# Fitting an antibody to the helices of an FDX-ACB domain

This site asks a binder to handle two kinds of chemistry side by side. One helix is lined with acidic side chains, which need polar partners if they are buried. Another mixes nonpolar and aromatic surface with positive charge. The target is the FDX-ACB domain of the chloroplastic phenylalanine--tRNA ligase beta subunit from Gracilaria tenuistipitata var. liui, and the binder is an antibody Fv.

Target sequence: SSYPSLTRDISLTVKNSCTISFIKARILSYENNLIESIEVFNYYKDKSINAFYNVGLRIVYRAHNRTLNYSDINRIDQEIDDLLNEYKL

Starting design: VH: QVQLVQSGAEVKKPGASVKVSCKASGYTSTYVAIEWVRQAPRQGLEWMGEILLSDGVARLNQKFKDRVTMTRDTSTSTVYMELSSLRSEDTAVYYCARYNGRRGFEYWGQGTLVTVSS VL: DIVMTQTPLSLSVTPGQPASISCRSSQSLLGTSGKNFLYWYLHKPGQPPQLLIYEASNRASGVPDRFSGSGSGTDFTLKISRVEAEDVGVYYCMQSFKSPPTFGGGTKVEIK

Modelled complex:
Amino acid sequence: SSYPSLTRDISLTVKNSCTISFIKARILSYENNLIESIEVFNYYKDKSINAFYNVGLRIVYRAHNRTLNYSDINRIDQEIDDLLNEYKL
Amino acid sequence: QVQLVQSGAEVKKPGASVKVSCKASGYTSTYVAIEWVRQAPRQGLEWMGEILLSDGVARLNQKFKDRVTMTRDTSTSTVYMELSSLRSEDTAVYYCARYNGRRGFEYWGQGTLVTVSS
Amino acid sequence: DIVMTQTPLSLSVTPGQPASISCRSSQSLLGTSGKNFLYWYLHKPGQPPQLLIYEASNRASGVPDRFSGSGSGTDFTLKISRVEAEDVGVYYCMQSFKSPPTFGGGTKVEIK
């Protein structure tokens, strides 16, 4: 697409029982054609803590037929956050 | 149309293992999680864990973590759940189900009865 | 784990009459998006479980409009406006708000 993208960074504290693969899969299975990519931009795990880790995800949104604005994606961001709730600490 | 077809009923002795298969077809998404849920006689449904078809990564209910292994065979679109060190209380119908974004466990297999008896 | 409590345990209904099933969760299932992570399933004899309602109030594809879900937070209800013979089975609520997903104990619906 030649239209500009919008990006959103989210930070999560995630149960160790859940991998980044599951987080990405849950977001990508959300049947939304605006998500272009999901990149891990930050990761931190304290080796003395077995319960959780912290991850930063960068979600890139792009439409094939128009320029997006932040109001277009604000609801999607909330829905993605809720979809990930079962994995969060 | 999404379909989940499971392997047939099994009878096992305490201490043995059982491996139940679930063949998935009819997918349009590249990211599919297959859930495993069981129901013991006169009891409710209990989630055991899930596996991603794309890379075979599994996430397990802590209750079963030490006894359950989940694997996949991408060439046949089949996932497997293996439960080891069987006990009589593991007698149950074991279901696979597909998680679908906002719709939860939308599609279910027909179930596999596993009976554990001496 | 979130405990899901269903009432009644069983329900015997004259065909054509309404039915109502309650589900209560030990924690709120309401997400920040305003959606509830509450699902209803029907398990008919000899068939796999069938999704009826997702996000507390949305009917799944192919589910007749006599089925409706309502409620928010911790209290949820499934209603059948007119029970038909094909509606016989065990109904389960389920939450996916916190891992592990958990189910209610079931409500058996029978025809009188």
């Amino acid at each position: 697409s030649s239209y500009p993208s919008l990006t959103r960074d989210i930070s999560l504290t995630v149960k160790n029982s859940c991998t980044i693969s599951f987080i990405k899969a849950r977001i990508l299975s959300y049947e939304n054609n605006l998500i272009e990519s999901i990149e891990v931009f930050n990761y931190y795990k304290d080796k003395s803590i077995n319960a959780f880790y912290n991850v930063g995800l960068r979600i890139v949104y792009r439409a094939h037929n128009r320029t997006l604005n932040y109001s277009d994606i604000n609801r999607i961001d909330q829905e993605i956050d809720d979809l990930l709730n079962e994995y969060k600490l | 149309q999404v379909q989940l077809v499971q392997s047939g009923a099994e009878v096992k002795k305490p201490g043995a293992s059982v491996k139940v298969s679930c063949k998935a077809s009819g997918y349009t998404s590249t990211y599919v999680a297959i859930e495993w849920v069981r129901q013991a006689p006169r009891q409710g449904l209990e989630w055991m864990g899930e596996i991603l078809l794309s890379d075979g990564v599994a996430r397990l209910n802590q209750k079963f973590k030490d006894r359950v292994t989940m694997t996949r065979d991408t060439s046949t679109s089949t996932v497997y759940m293996e439960l080891s060190s069987l006990r009589s209380e593991d007698t149950a119908v074991y279901y696979c189900a597909r998680y679908n974004g906002r719709r939860g466990f939308e599609y279910w297999g027909q179930g596999t009865l596993v009976t554990v008896s001496s | 784990d979130i405990v899901m409590t269903q009432t009644p345990l069983s329900l015997s209904v004259t065909p054509g009459q309404p039915a109502s099933i309650s589900c209560r969760s030990s924690q709120s299932l309401l997400g920040t998006s305003g959606k509830n992570f509450l699902y209803w399933y029907l398990h008919k004899p000899g068939q796999p479980p069938q999704l009826l309602i997702y996000e507390a109030s949305n009917r799944a594809s192919g589910v007749p409009d006599r089925f409706s879900g309502s409620g928010s937070g911790t209290d949820f209800t499934l209603k059948i406006s007119r029970v038909e013979a094909e509606d016989v089975g065990v109904y389960y609520c389920m939450q996916s708000f916190k891992s592990p997903p958990t189910f209610g104990g079931g409500t058996k619906v029978e025809i009188k």

Residues are numbered sequentially along each chain, not by an antibody scheme. Every structure and ranking here is computed, and none has been measured.

## Around target Glu86 and Arg26

Light-chain Ser96 only grazes target Glu86. What does the swap Ser96Leu do?

Prediction: The candidate ranks higher than the start and becomes the current lead. Leucine packs against target Glu86, probably filling space that serine is too short to reach.

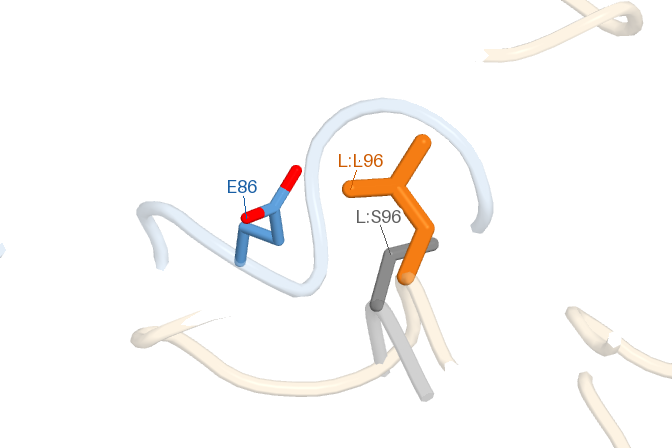
Light-chain Ser96Leu beside target Glu86, with the old side chain gray, the new one orange and the target blue. Each close-up shows one of several predicted models, with close polar atoms joined by dashes; the text follows the consensus of the predictions, so the two can differ.

Heavy-chain Tyr99 hydrogen-bonds to target Arg26 and touches Ser29, while light-chain Ser99 rests on target Glu86. How does heavy-chain Tyr99Arg with light-chain Ser99Gly compare?

Prediction: It ranks about level, so the current lead stays. The arginine forms a salt bridge with target Glu86 but sits near positive Arg26, and the glycine backbone hydrogen-bonds to target Lys15 and Glu86. Gains and repulsion may cancel.

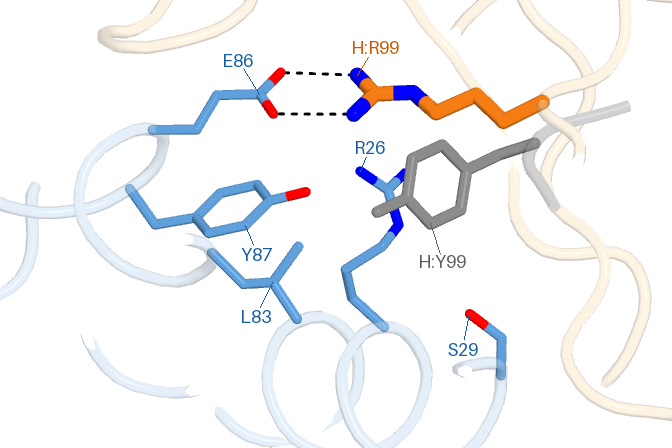
Heavy-chain Tyr99Arg among target Arg26, Ser29, Leu83, Glu86 and Tyr87.

Light-chain Ser33 touches target Gln78 and Glu79 and hydrogen-bonds to Asp82. What if light-chain Ser33Asn accompanies heavy-chain Tyr99Ile, replacing the tyrosine at target Arg26?

Prediction: This pair ranks lower. Asparagine keeps the bonds to target Asp82 but loses the other two contacts, and isoleucine scarcely reaches target Arg26 or Ser29. Either loss could be responsible.

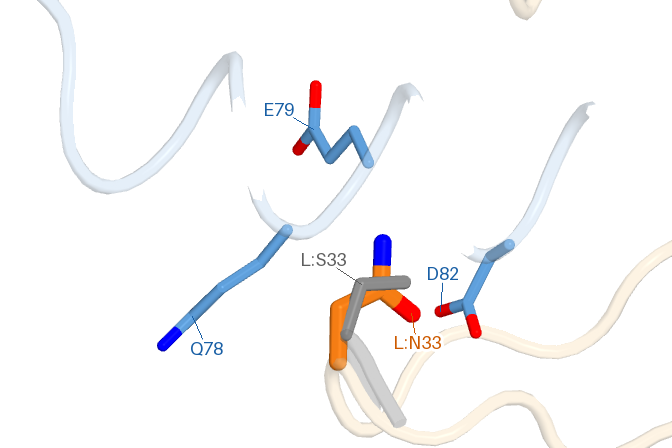
Light-chain Ser33Asn with target Gln78, Glu79 and Asp82.

## Along the two helices

Heavy-chain Tyr31 lies against target Ala25 and Leu28, and heavy-chain Gly101 brushes target Ser29 and Leu83. What follows from Tyr31Asn plus Gly101Arg?

Prediction: The candidate ranks far lower. Asparagine meets target Ser29 instead of the nonpolar pair, and arginine lies on target Tyr30. Uncovering that pair may be costly, as may replacing a flexible glycine.

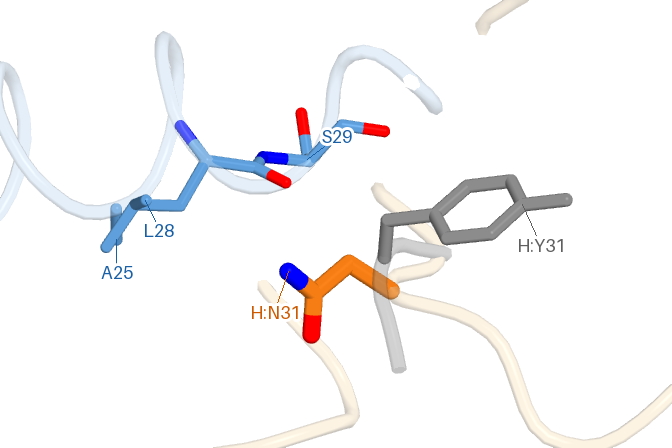
Heavy-chain Tyr31Asn near target Ala25, Leu28 and Ser29, with the old binder laid onto the new pose.

Heavy-chain Ala58 has marginal contact with target Phe22, and light-chain Lys35 leans on target Glu79. How do heavy-chain Ala58Leu and light-chain Lys35Tyr fare?

Prediction: Together they rank far lower. Tyrosine keeps contact with target Glu79 and hydrogen-bonds to Arg75, but leucine finds no steady partner, and nearby heavy-chain residues lose contacts with target Thr19, Ser21 and Tyr87. The leucine may disturb its loop, and removing a positive charge beside the acidic helix could also hurt.

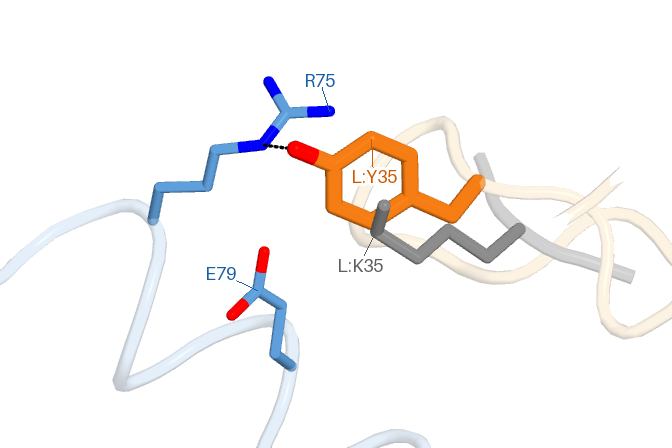
Light-chain Lys35Tyr with target Arg75 and Glu79.

Light-chain Leu96 sits against target Glu86. What happens with Leu96Lys?

Prediction: Lysine ranks lower than leucine, although it keeps the packing and adds a salt bridge to target Glu86. The heavy chain loses contacts with target Ser21 and Tyr87. The new ion pair may not repay the cost of taking its charges out of water.

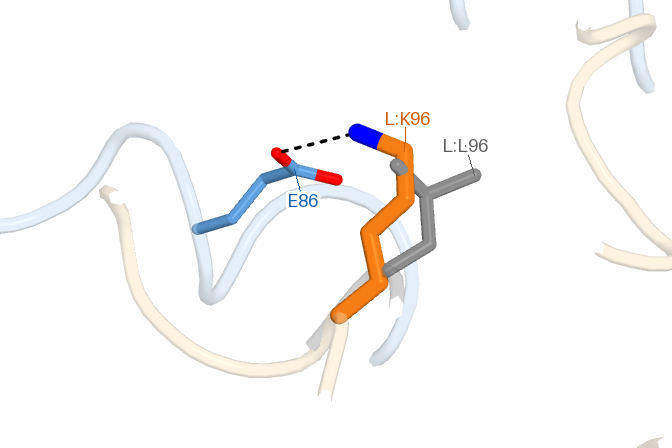
Light-chain Leu96Lys next to target Glu86.

## The target Phe22 patch and its neighbours

Heavy-chain Glu50 forms a salt bridge with target Arg26 and a hydrogen bond with Tyr87. Heavy-chain Arg59 pairs with target Glu86 and touches Cys18 and Tyr87, and both binder residues cover target Phe22. Where does Glu50Ile with Arg59Ile rank?

Prediction: Far lower. Both isoleucines still touch target Phe22, but the two salt bridges and the hydrogen bond disappear. Nonpolar contact alone seems insufficient here.

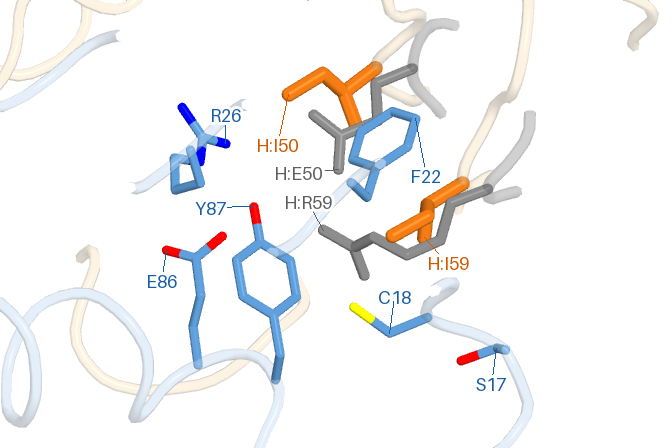
Heavy-chain Arg59Ile and Glu50Ile amid target Ser17, Cys18, Phe22, Arg26, Glu86 and Tyr87.

Heavy-chain Asp55 hydrogen-bonds to target Ser21, while heavy-chain Ala58 skims target Phe22. What is the effect of Asp55Leu with Ala58Leu?

Prediction: The candidate ranks far below the current lead. The hydrogen bond is gone, and the leucines hardly reach target Ser21 and Ser17. Losing a polar partner is a plausible cause, but heavy-chain Ala58Leu, now in two much poorer candidates, is also suspect.

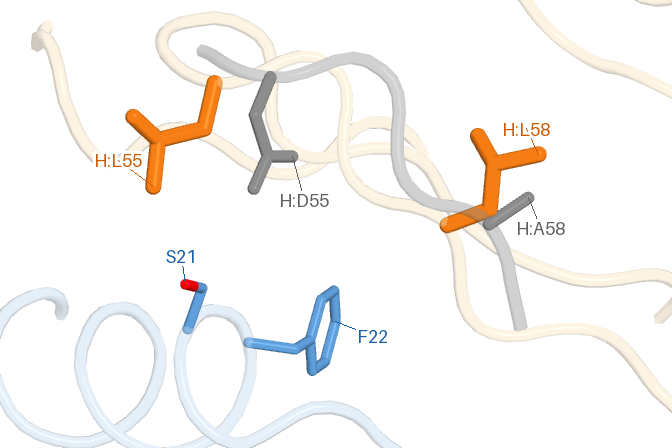
Heavy-chain Asp55Leu and Ala58Leu near target Ser21 and Phe22.

Heavy-chain Glu50 engages target Phe22, Arg26 and Tyr87, whereas heavy-chain Gly101 just reaches target Ser29 and Leu83. What about Glu50Thr with Gly101Met?

Prediction: These swaps rank far lower. Methionine gains packing on target Tyr30 and Leu83, but threonine retains only the contact with target Phe22. Lost polar bonds or an altered loop shape may outweigh the extra packing.

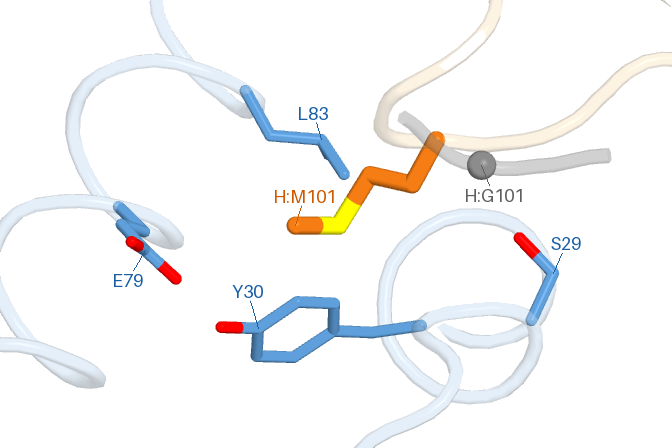
Heavy-chain Gly101Met among target Ser29, Tyr30, Glu79 and Leu83.

Light-chain Thr32 hydrogen-bonds to target Asp82 through both side chain and backbone, and heavy-chain Tyr99 contacts target Arg26 and Ser29. How does light-chain Thr32Val combine with heavy-chain Tyr99Arg?

Prediction: The ranking is essentially unchanged, and neither swap is kept. Valine retains the backbone bond and touches target Gln78, while arginine again seems to balance attraction to target Glu86 against repulsion from Arg26.

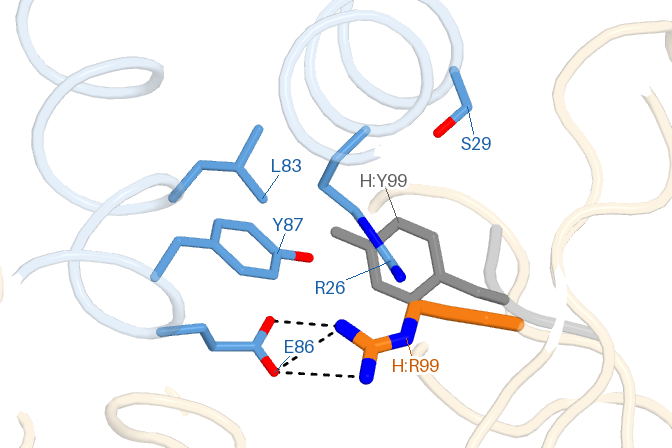
Heavy-chain Tyr99Arg with target Arg26, Ser29, Leu83, Glu86 and Tyr87.

Heavy-chain Arg59 spans target Cys18, Phe22, Glu86 and Tyr87, and light-chain Phe97 packs against target Asn85 and bonds to it through the backbone. What comes of heavy-chain Arg59Ser plus light-chain Phe97Thr?

Prediction: The pair ranks far lower. Its modelled placement is too uncertain for new contacts to be read. Shortening two large side chains may remove support from both antibody chains at once.

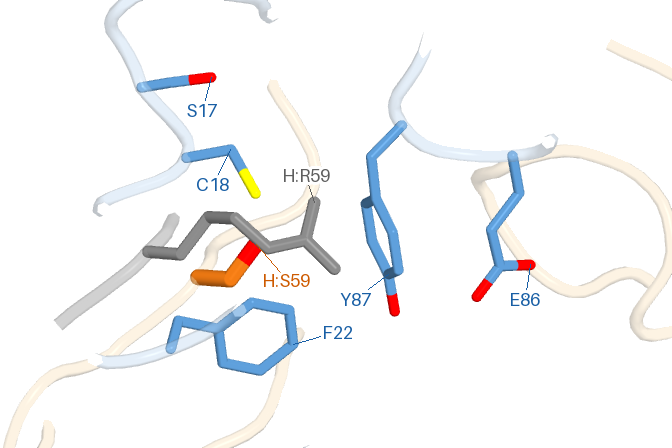
Heavy-chain Arg59Ser with target Ser17, Cys18, Phe22, Glu86 and Tyr87.

## The light-chain loops and the acidic helix

Light-chain Lys98 makes only glancing contact with target Glu86. Does Lys98Asn matter?

Prediction: Yes, it ranks lower. Asparagine merely brushes target Asn85 and Glu86, and the contacts do not explain the drop.

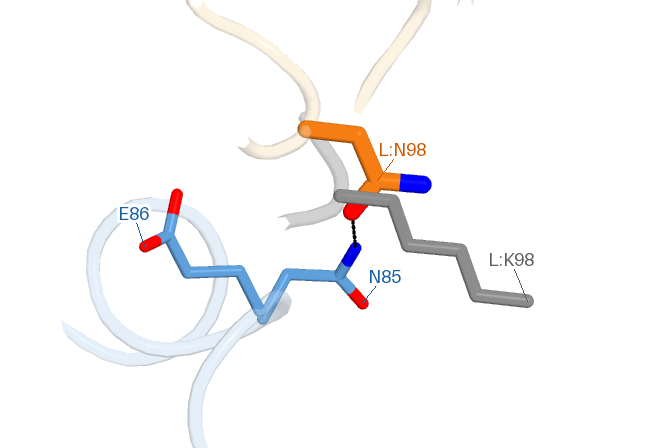
Light-chain Lys98Asn beside target Asn85 and Glu86.

Heavy-chain Val57 rests on target Thr19 and Phe22, and light-chain Ser33 meets target Gln78, Glu79 and Asp82. What do heavy-chain Val57Asn and light-chain Ser33Tyr do together?

Prediction: They rank higher, and both enter the current lead. Asparagine hydrogen-bonds to target Ser21, and tyrosine lies across target Gln78 and Asp81. Either could supply the gain, as could new salt bridges from light-chain Lys35 to target Glu79 and Asp82. Heavy-chain Glu50 loses its salt bridge to target Arg26, suggesting that this bond is dispensable.

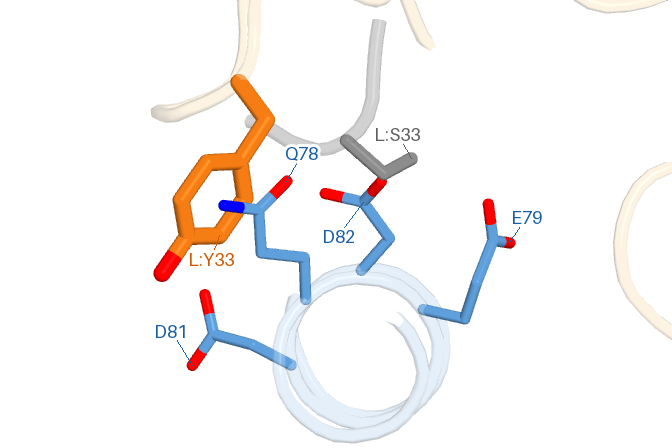
Light-chain Ser33Tyr with target Gln78, Glu79, Asp81 and Asp82.

Light-chain Lys35 now pairs with target Glu79 and Asp82, while light-chain Leu96 only grazes target Glu86. How does Lys35Arg with Leu96Gly compare?

Prediction: This candidate ranks lower. Arginine touches target Glu79 and hydrogen-bonds to its backbone but makes neither salt bridge, and glycine has little target contact. The lost ion pairs or a looser loop could account for it.

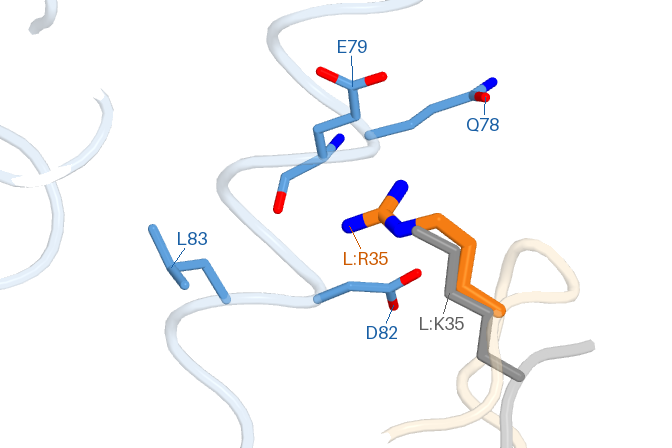
Light-chain Lys35Arg near target Gln78, Glu79, Asp82 and Leu83.

Heavy-chain Tyr31 covers target Ala25 and Leu28, and light-chain Phe97 sits on target Asn85. What results from heavy-chain Tyr31Met with light-chain Phe97Trp?

Prediction: The candidate ranks higher and takes over as the current lead. Methionine keeps both contacts and adds target Lys24, while tryptophan holds target Asn85 and extends to Asp82. Broader packing probably helps, though the two contributions cannot be separated.

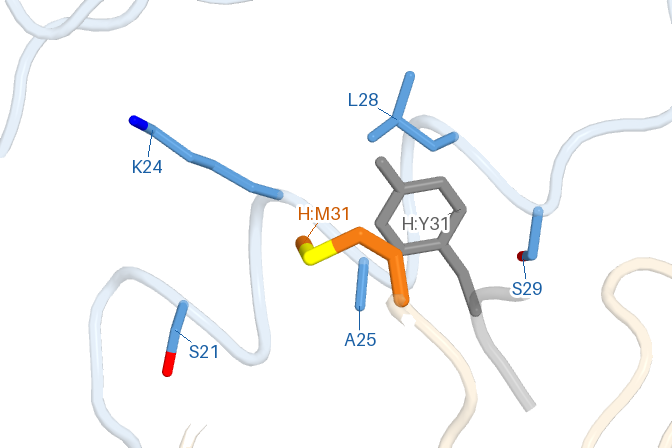
Heavy-chain Tyr31Met among target Ser21, Lys24, Ala25, Leu28 and Ser29.

Heavy-chain Ile51 scarcely meets target Phe22, and light-chain Phe37 lies on target Asp82 and Leu83. Where do heavy-chain Ile51Leu and light-chain Phe37His leave the ranking?

Prediction: About where it was, so the current lead stands. Leucine remains peripheral, and histidine keeps contact with target Asp82 but not Leu83. Similar shapes may explain the tolerance.

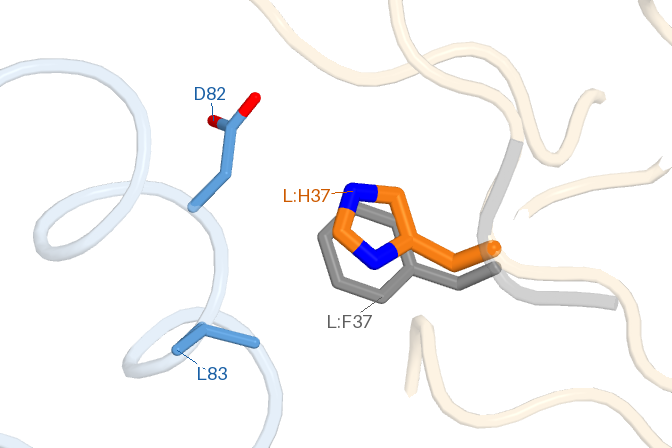
Light-chain Phe37His with target Asp82 and Leu83.

## The whole interface

The best design carries heavy-chain Tyr31Met and Val57Asn with light-chain Ser33Tyr, Ser96Leu and Phe97Trp. It ranks far higher than the start, and its interface is predicted with confidence.

Final design: VH: QVQLVQSGAEVKKPGASVKVSCKASGYTSTMVAIEWVRQAPRQGLEWMGEILLSDGNARLNQKFKDRVTMTRDTSTSTVYMELSSLRSEDTAVYYCARYNGRRGFEYWGQGTLVTVSS VL: DIVMTQTPLSLSVTPGQPASISCRSSQSLLGTYGKNFLYWYLHKPGQPPQLLIYEASNRASGVPDRFSGSGSGTDFTLKISRVEAEDVGVYYCMQLWKSPPTFGGGTKVEIK

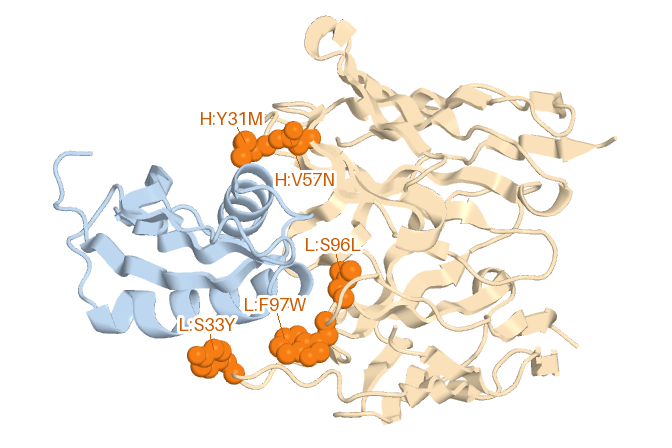
The final complex, with the target pale blue, the binder pale orange and side chains that differ from the start as orange spheres.

On the heavy chain, the predictions favor Glu50 and Arg59, which cover target Phe22 while making polar bonds to target Tyr87 and Glu86. They also favor hydrogen-bonding side chains at heavy-chain positions 55 and 57, facing target Ser21, and a sizeable nonpolar one at heavy-chain position 31, over target Ala25 and Leu28.

On the light chain, they favor large aromatics at positions 33 and 97 along the acidic helix, lysines at 35 and 98, and leucine at 96. Only the preferences at 96 and 98 rest on single swaps; the others are inferred from pairs.

The predictions argue against stripping polar groups from around target Phe22, adding bulk at heavy-chain Ala58 or Gly101, and assuming that an extra salt bridge is a gain. They favor extending the packing over both helices while keeping partners for the target's polar groups.